# Mutating a minibinder against ribosomal protein L30

The target was the bacterial 50S ribosomal protein L30.

Target sequence: MILEITLTKSPIGRTPKHRQTVKTLGLRRLHQTVRHRETPAIIGMIRQVGYLLTVRRAPVGEADATG

Starting binder sequence: DSEEDEKILKALKKEFKVILKSKDVFKDLEEWEEKVVAVIPKAPKSKAVKDIVDDVKDAAKKTKDKNLKDALEMLAEMLEDQIEEARKRQ

Co-folded model of the target and the binder:
Amino acid sequence: MILEITLTKSPIGRTPKHRQTVKTLGLRRLHQTVRHRETPAIIGMIRQVGYLLTVRRAPVGEADATG
Amino acid sequence: DSEEDEKILKALKKEFKVILKSKDVFKDLEEWEEKVVAVIPKAPKSKAVKDIVDDVKDAAKKTKDKNLKDALEMLAEMLEDQIEEARKRQ
Repeated sequence: MILEITLTKSPIGRTPKHRQTVKTLGLRRLHQTVRHRETPAIIGMIRQVGYLLTVRRAPVGEADATG
Repeated sequence: DSEEDEKILKALKKEFKVILKSKDVFKDLEEWEEKVVAVIPKAPKSKAVKDIVDDVKDAAKKTKDKNLKDALEMLAEMLEDQIEEARKRQ
């Protein structure tokens, strides 16, 4: 599964730890969407800062249909 | 209009200084950030937008509170990215 993660709320009013997690996810501006594979590490980060995010699951198979 | 956008940006620059002394700095910064982000696409090349980013960076350098300092540093980075993205569309 691919996760499409969008930063929908500002991390500015949060803790340095939560702001770093947003950066580690690759989110650099409000309303930016990034894509990650659904791994335990990514799920853990989403659990920590999920209240700032909108997450959509997309199947990987669209890119791997031929493979 | 560019004159109207410039007035909005000047008001936001003044508001930033007040926010740094406010009772709930983080909440006010979040609300302020949304206003600035909304205006950036209308005038991404404005000197006032650049001045706002410089003010945020200067505040970050002078702030002793580690959490606020980190927030201001991240805010400056996010605003710079917003400006760069808006300029690409022009």

All structures and changes in binding below came from computation, not measurement.

## Step 1: E77D and Q82T

Together, E77D and Q82T were predicted to boost binding. Both shortened side chains on binder helix 4. Glu77 had formed a salt bridge with target Lys23, and Gln82 had packed against target Arg29; Asp77 and Thr82 only grazed target Arg28 and Arg29, respectively. Binder Met78 gained contact with target Leu30, although the contacts did not clearly explain the improvement. This became the working design.

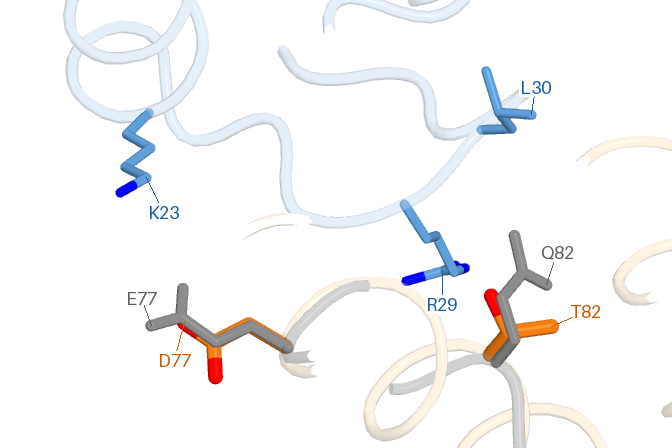
Q82T and E77D near target Lys23, Arg29 and Leu30, with old side chains gray, new ones orange and target residues blue. Only one of the repeated predictions is pictured each time, with dashes for its possible hydrogen bonds; some don't hold up in repeat predictions, and the text doesn't count them.

## Step 2: E33Q and M78R

The variant with E33Q and M78R was predicted to bind far worse, and could not be reliably positioned on the target. On binder helix 2, Glu33 had hydrogen-bonded to target Ser10, while Met78 had rested against target Pro11, Arg29 and Leu30. A positive charge beside Arg29 may have been repelled, but either mutation could have contributed. Neither was kept.

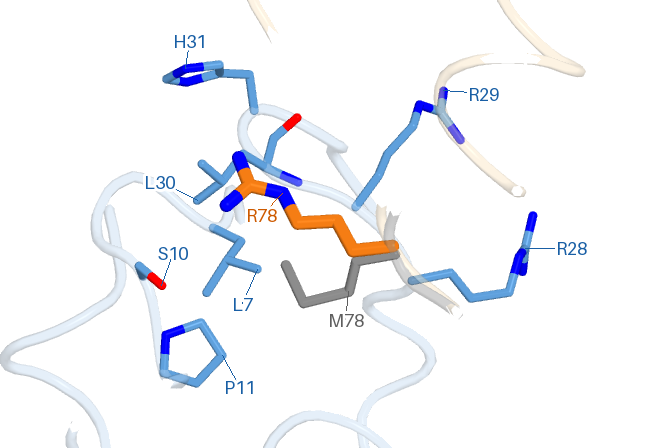
M78R, overlaid on the earlier design's pose, near target Pro11, Arg28, Arg29 and Leu30.

## Step 3: M78V and E85A

Combining M78V with E85A was expected to reduce affinity sharply. The short valine lost methionine's contacts with target Pro11 and Leu30 and only brushed Arg28 and Arg29. Ala85, on helix 4, still touched Arg29 but could not replace the glutamate's salt bridge. Both losses plausibly mattered, and the pair was dropped.

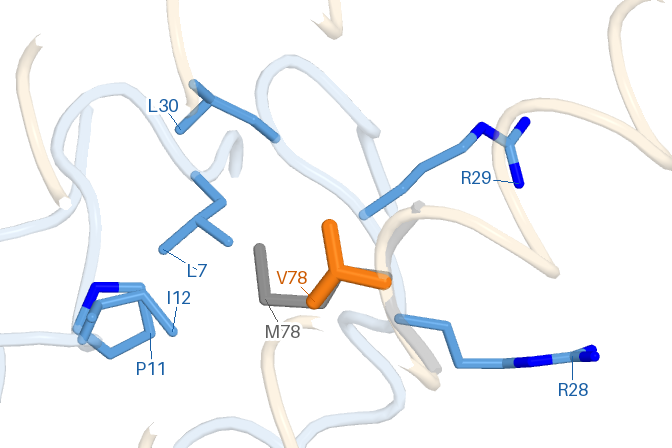
M78V near target Pro11, Arg28, Arg29 and Leu30.

## Step 4: E30K and D81N

E30K with D81N was predicted to diminish binding. On helix 2, Lys30 gave up the glutamate's hydrogen bond to the target Gly13 backbone and brought positive charge near target Arg14. On helix 4, Asn81 traded salt bridges with target Arg28 and Arg29 for a hydrogen bond to the Arg28 backbone. Both mutations probably made a poorer match for this basic surface. The working design stayed unchanged.

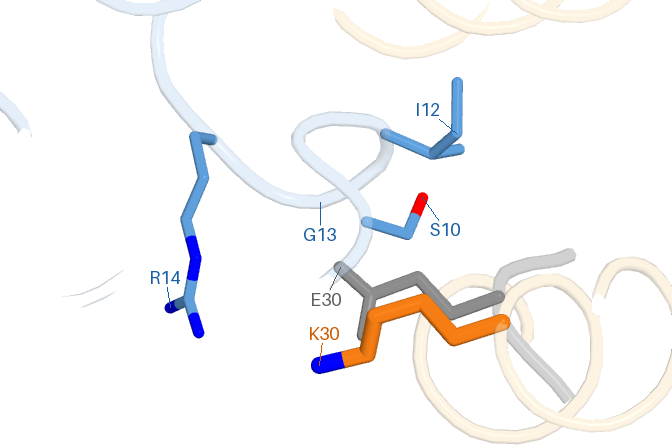
E30K near target Ser10, Gly13 and Arg14.

## Step 5: T82R

T82R alone was predicted to diminish binding greatly. Where threonine had hardly reached target Arg29, arginine pressed against it, suggesting repulsion between like charges. Binder Met74 and Asp81 also lost packing against target Lys23 and Arg28, respectively. Thr82 was retained.

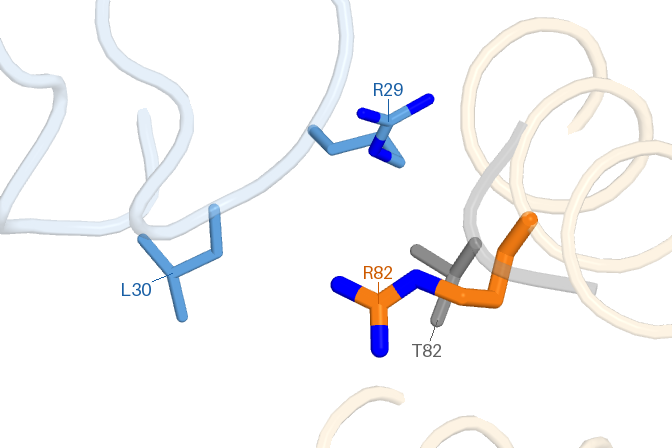
T82R beside target Arg29 and Leu30.

## Step 6: L75F and M78W

With L75F and M78W, the binder was predicted to bind much worse. Phe75, on helix 4, touched target Ile12 as leucine had. Trp78 lost target Leu30 but reached Leu7, Val22 and Arg28, while binder Met74 lost Ile12. The larger rings may have disturbed the fit despite touching more of the target. Both were discarded.

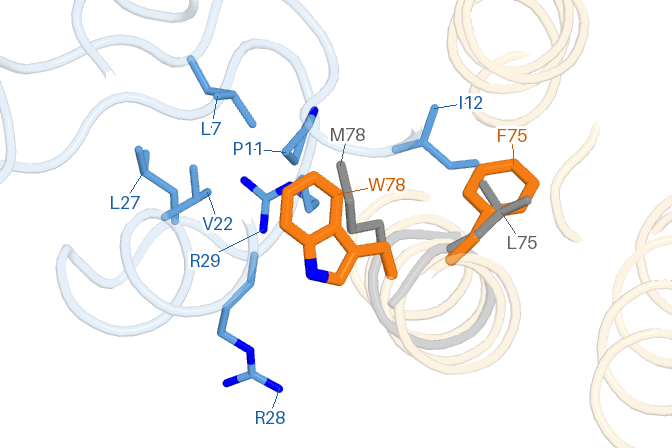
M78W and L75F among target Leu7, Pro11, Ile12, Val22 and Arg29.

## Step 7: F26W and E34I

Predicted binding was about the same after F26W and E34I, both on helix 2. Trp26 added target Ile12 to the phenylalanine's contact with Gly13, whereas Ile34 lost the glutamate's contact with target Leu30. Binder Glu30 also lost its hydrogen bond to Gly13. Gains and losses may have cancelled, and the pair was not adopted.

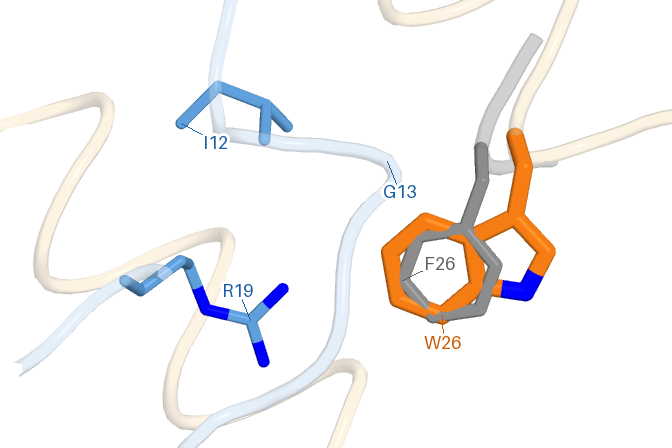
F26W near target Ile12, Gly13 and Arg19.

## Step 8: D51E and D70E

D51E and D70E were expected to leave affinity essentially unchanged. Position 51, on helix 3, made no lasting target contact with either side chain. On helix 4, Glu70 preserved the aspartate's salt bridge with target Arg19, although some packing and a backbone hydrogen bond from binder Asn67 were lost. Either acid appeared adequate, and the working design stood.

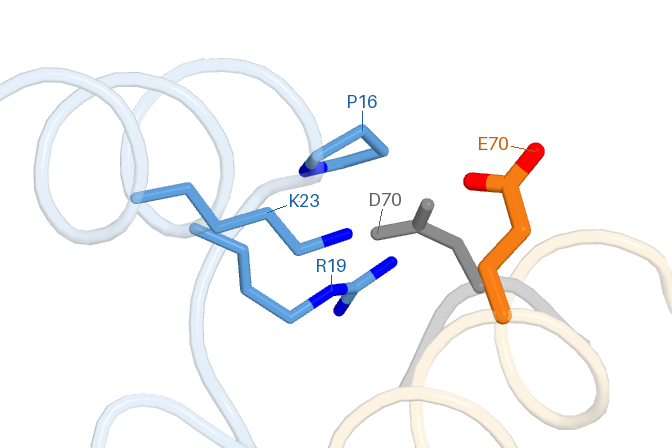
D70E near target Pro16, Arg19 and Lys23.

## Step 9: F26L and E30K

Pairing F26L with E30K was expected to reduce affinity. Leu26 only skimmed target Ile12 and Gly13, where phenylalanine had packed against Gly13. Lys30 again lacked the hydrogen bond to Gly13 and sat near target Arg14. The echo of step 4 suggested charge repulsion, though E30K was not isolated. The variant was set aside.

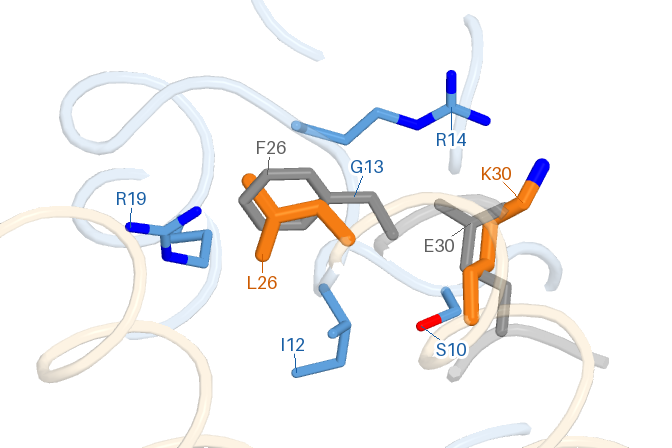
E30K and F26L near target Ser10, Ile12, Gly13 and Arg14.

## Step 10: E30G

On its own, E30G was predicted to boost binding. Glycine gave up the glutamate's packing on target Ser10 and Gly13 and its hydrogen bond to Gly13, so that bond was evidently dispensable. Binder Glu34 now packed against Ser10 and hydrogen-bonded to its backbone, although Ala71 and Met78 lost contact with target Ile12 and Leu30, respectively. Removing the side chain may have let helix 2 settle better against this loop. E30G joined the working design.

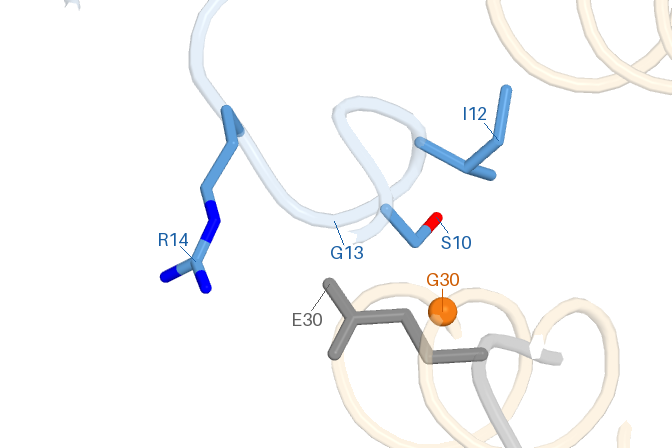
E30G beside target Ser10, Ile12, Gly13 and Arg14.

## Step 11: D77W and M78Q

A large reduction in affinity was expected from D77W with M78Q. Trp77 lay against target Lys23 and Arg28, where aspartate had made almost no contact. Gln78 kept target Pro11 and Arg29 but lost Ile12, which methionine touched in the working design. A polar amide probably suited this partly hydrophobic patch poorly, though tryptophan could have shared the blame. Neither was carried forward.

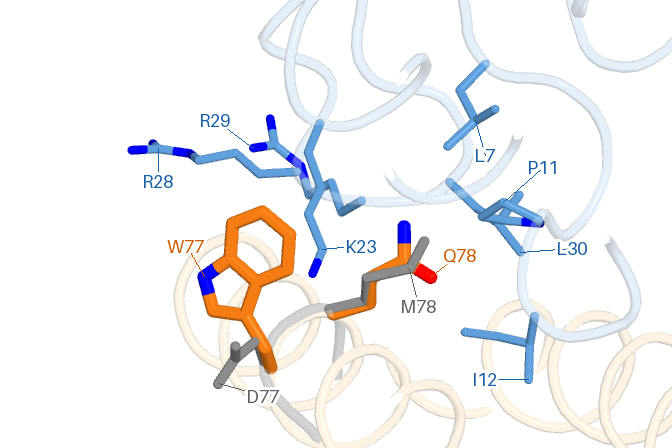
M78Q and D77W near target Pro11, Ile12, Lys23, Arg28 and Arg29.

## Step 12: F26T and V37W

F26T plus V37W was predicted to bind far worse. Both helix 2 positions kept their target partners, Gly13 for Thr26 and Leu30 for Trp37. However, binder Glu34 lost its hold on target Ser10, and Glu33 exchanged Leu30 for Ile12. The bulky tryptophan or the helix-disfavoring threonine may have shifted the helix. Both were rejected.

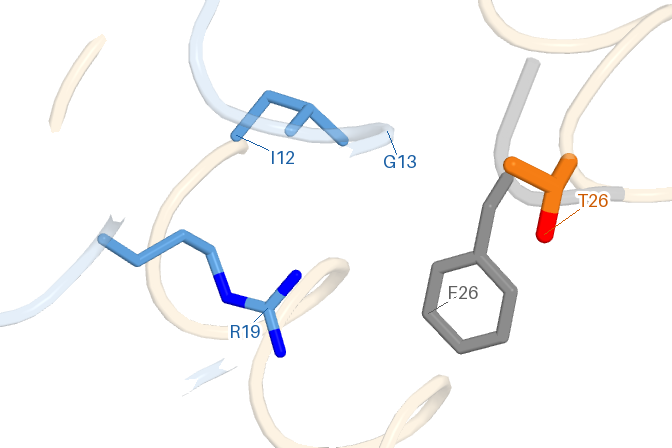
F26T near target Ile12, Gly13 and Arg19.

## Step 13: M78D

The single mutation M78D was predicted to diminish binding severely. Aspartate touched only target Arg29, losing Pro11 and Ile12, and formed no salt bridge. Even beside arginines, this position seemed to need hydrophobic reach more than negative charge. Met78 stayed.

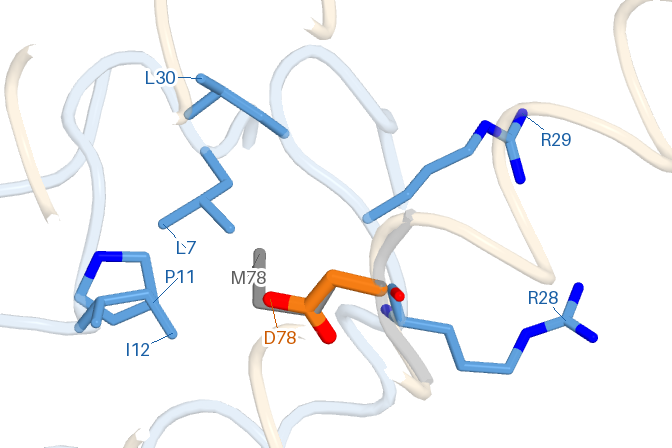
M78D near target Pro11, Ile12, Arg28 and Arg29.

## Step 14: E33N and L75V

E33N and L75V together were expected to reduce affinity substantially. Asn33 kept the hydrogen bond to target Ser10 but, unlike glutamate, did not reach Leu30. Val75 still touched target Ile12, while binder Ala71 lost target Arg19. The shorter side chains may have loosened the fit, and neither was retained.

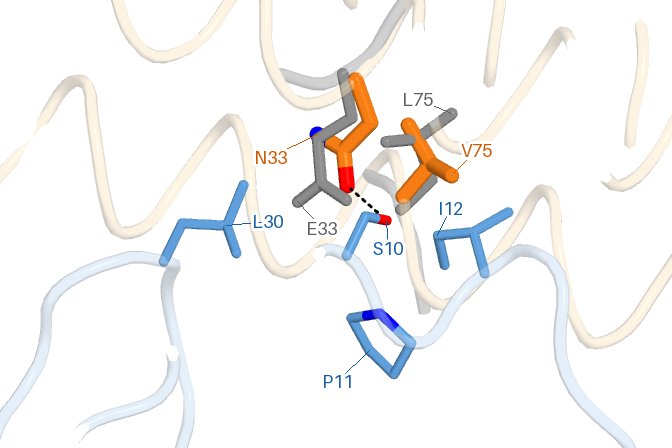
E33N and L75V near target Ser10, Ile12 and Leu30.

## Step 15: L75F

With L75F alone, the binder was predicted to bind much worse. Phenylalanine and leucine both packed against target Ile12, so the contacts offered no explanation. Together with steps 6 and 14, this hinted that leucine's particular size and shape mattered. Leu75 remained.

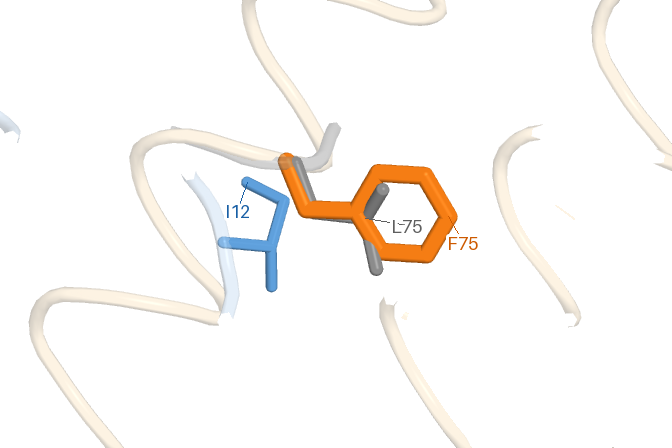
L75F against target Ile12.

## Step 16: F26L and E33H

The combination of F26L and E33H was expected to enhance affinity. Leu26 again touched the target only lightly. His33 preserved the glutamate's hydrogen bond to target Ser10 and its contact with Leu30, and added packing against Ser10 and Ile12. Binder Met78 also gained target Arg28. A ring able both to hydrogen-bond and to pack offered a plausible explanation, though neither mutation was tested alone. Both entered the working design.

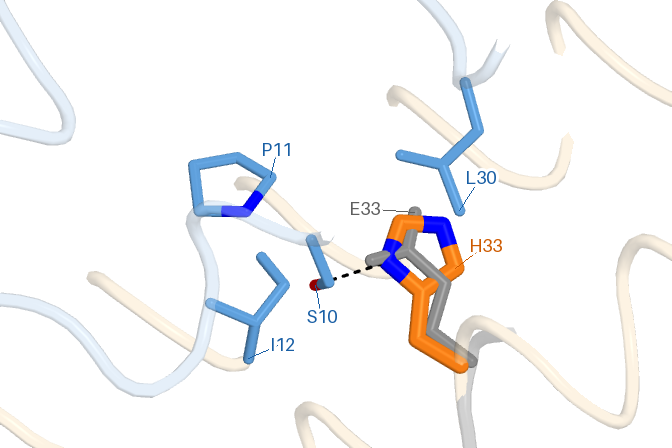
E33H among target Ser10, Pro11, Ile12 and Leu30.

## Step 17: D81T and E85D

Little change in binding was predicted for D81T with E85D. Thr81 still packed against target Arg28 and Arg29 but lost both salt bridges, while Asp85 maintained the glutamate's bridge to Arg29. One acid here may have sufficed. The pair was not adopted.

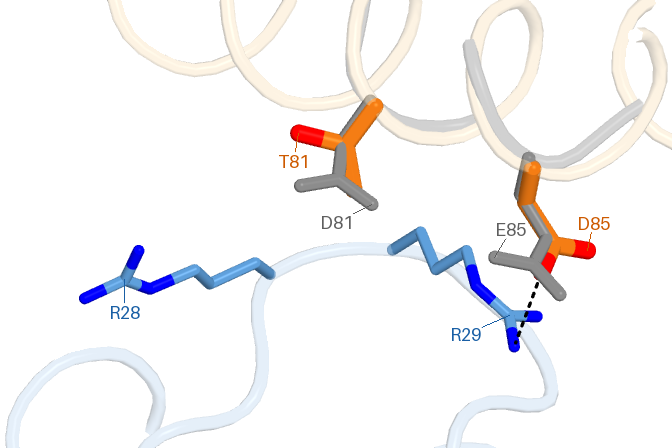
D81T and E85D beside target Arg28 and Arg29.

## The final design

The best design came from step 16 and carried F26L, E30G, E33H, E77D and Q82T. It was predicted to bind far better than the starting binder, with a confidently modelled interface.

Final binder sequence: DSEEDEKILKALKKEFKVILKSKDVLKDLGEWHEKVVAVIPKAPKSKAVKDIVDDVKDAAKKTKDKNLKDALEMLADMLEDTIEEARKRQ

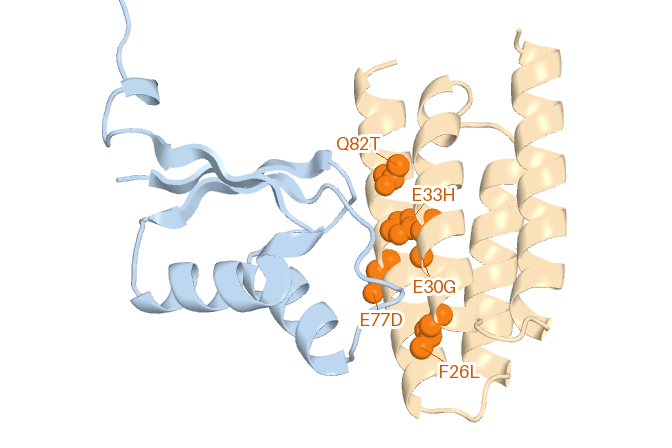
The final complex, with the target pale blue, the binder pale orange and side chains that differ from the start as orange spheres.

## What this target wants from a binder

The predictions favored flexible aliphatic side chains at the center of binder helix 4: Met74 against target Pro11, Ile12, Arg19, Val22 and Lys23; Leu75 against Ile12; and Met78 against Pro11, Arg28 and Arg29. Met74 was never varied, but every variant replacing Leu75 or Met78 was predicted to bind far worse, with L75F and M78D each sufficient alone.

Around this center, the models paired an acid at binder position 70 with target Arg19, which Asn67 also hydrogen-bonded, and acids at 81 and 85 with the target's Arg28 and Arg29 patch. Either acid length appeared acceptable at 70 and 85, and the charge at 81 seemed dispensable in one pairing.

On helix 2, the predictions favored glycine at 30 and, alongside Leu26, histidine at 33. His33 and Glu34 hydrogen-bonded to target Ser10, while binder Leu29 and Val37 covered target Ile12 and Leu30, respectively. They argued against positive charge near the target's arginines, most clearly at binder position 82 and probably at 30 and 78, and against adding bulk to the central hydrophobic positions merely to touch more of the target.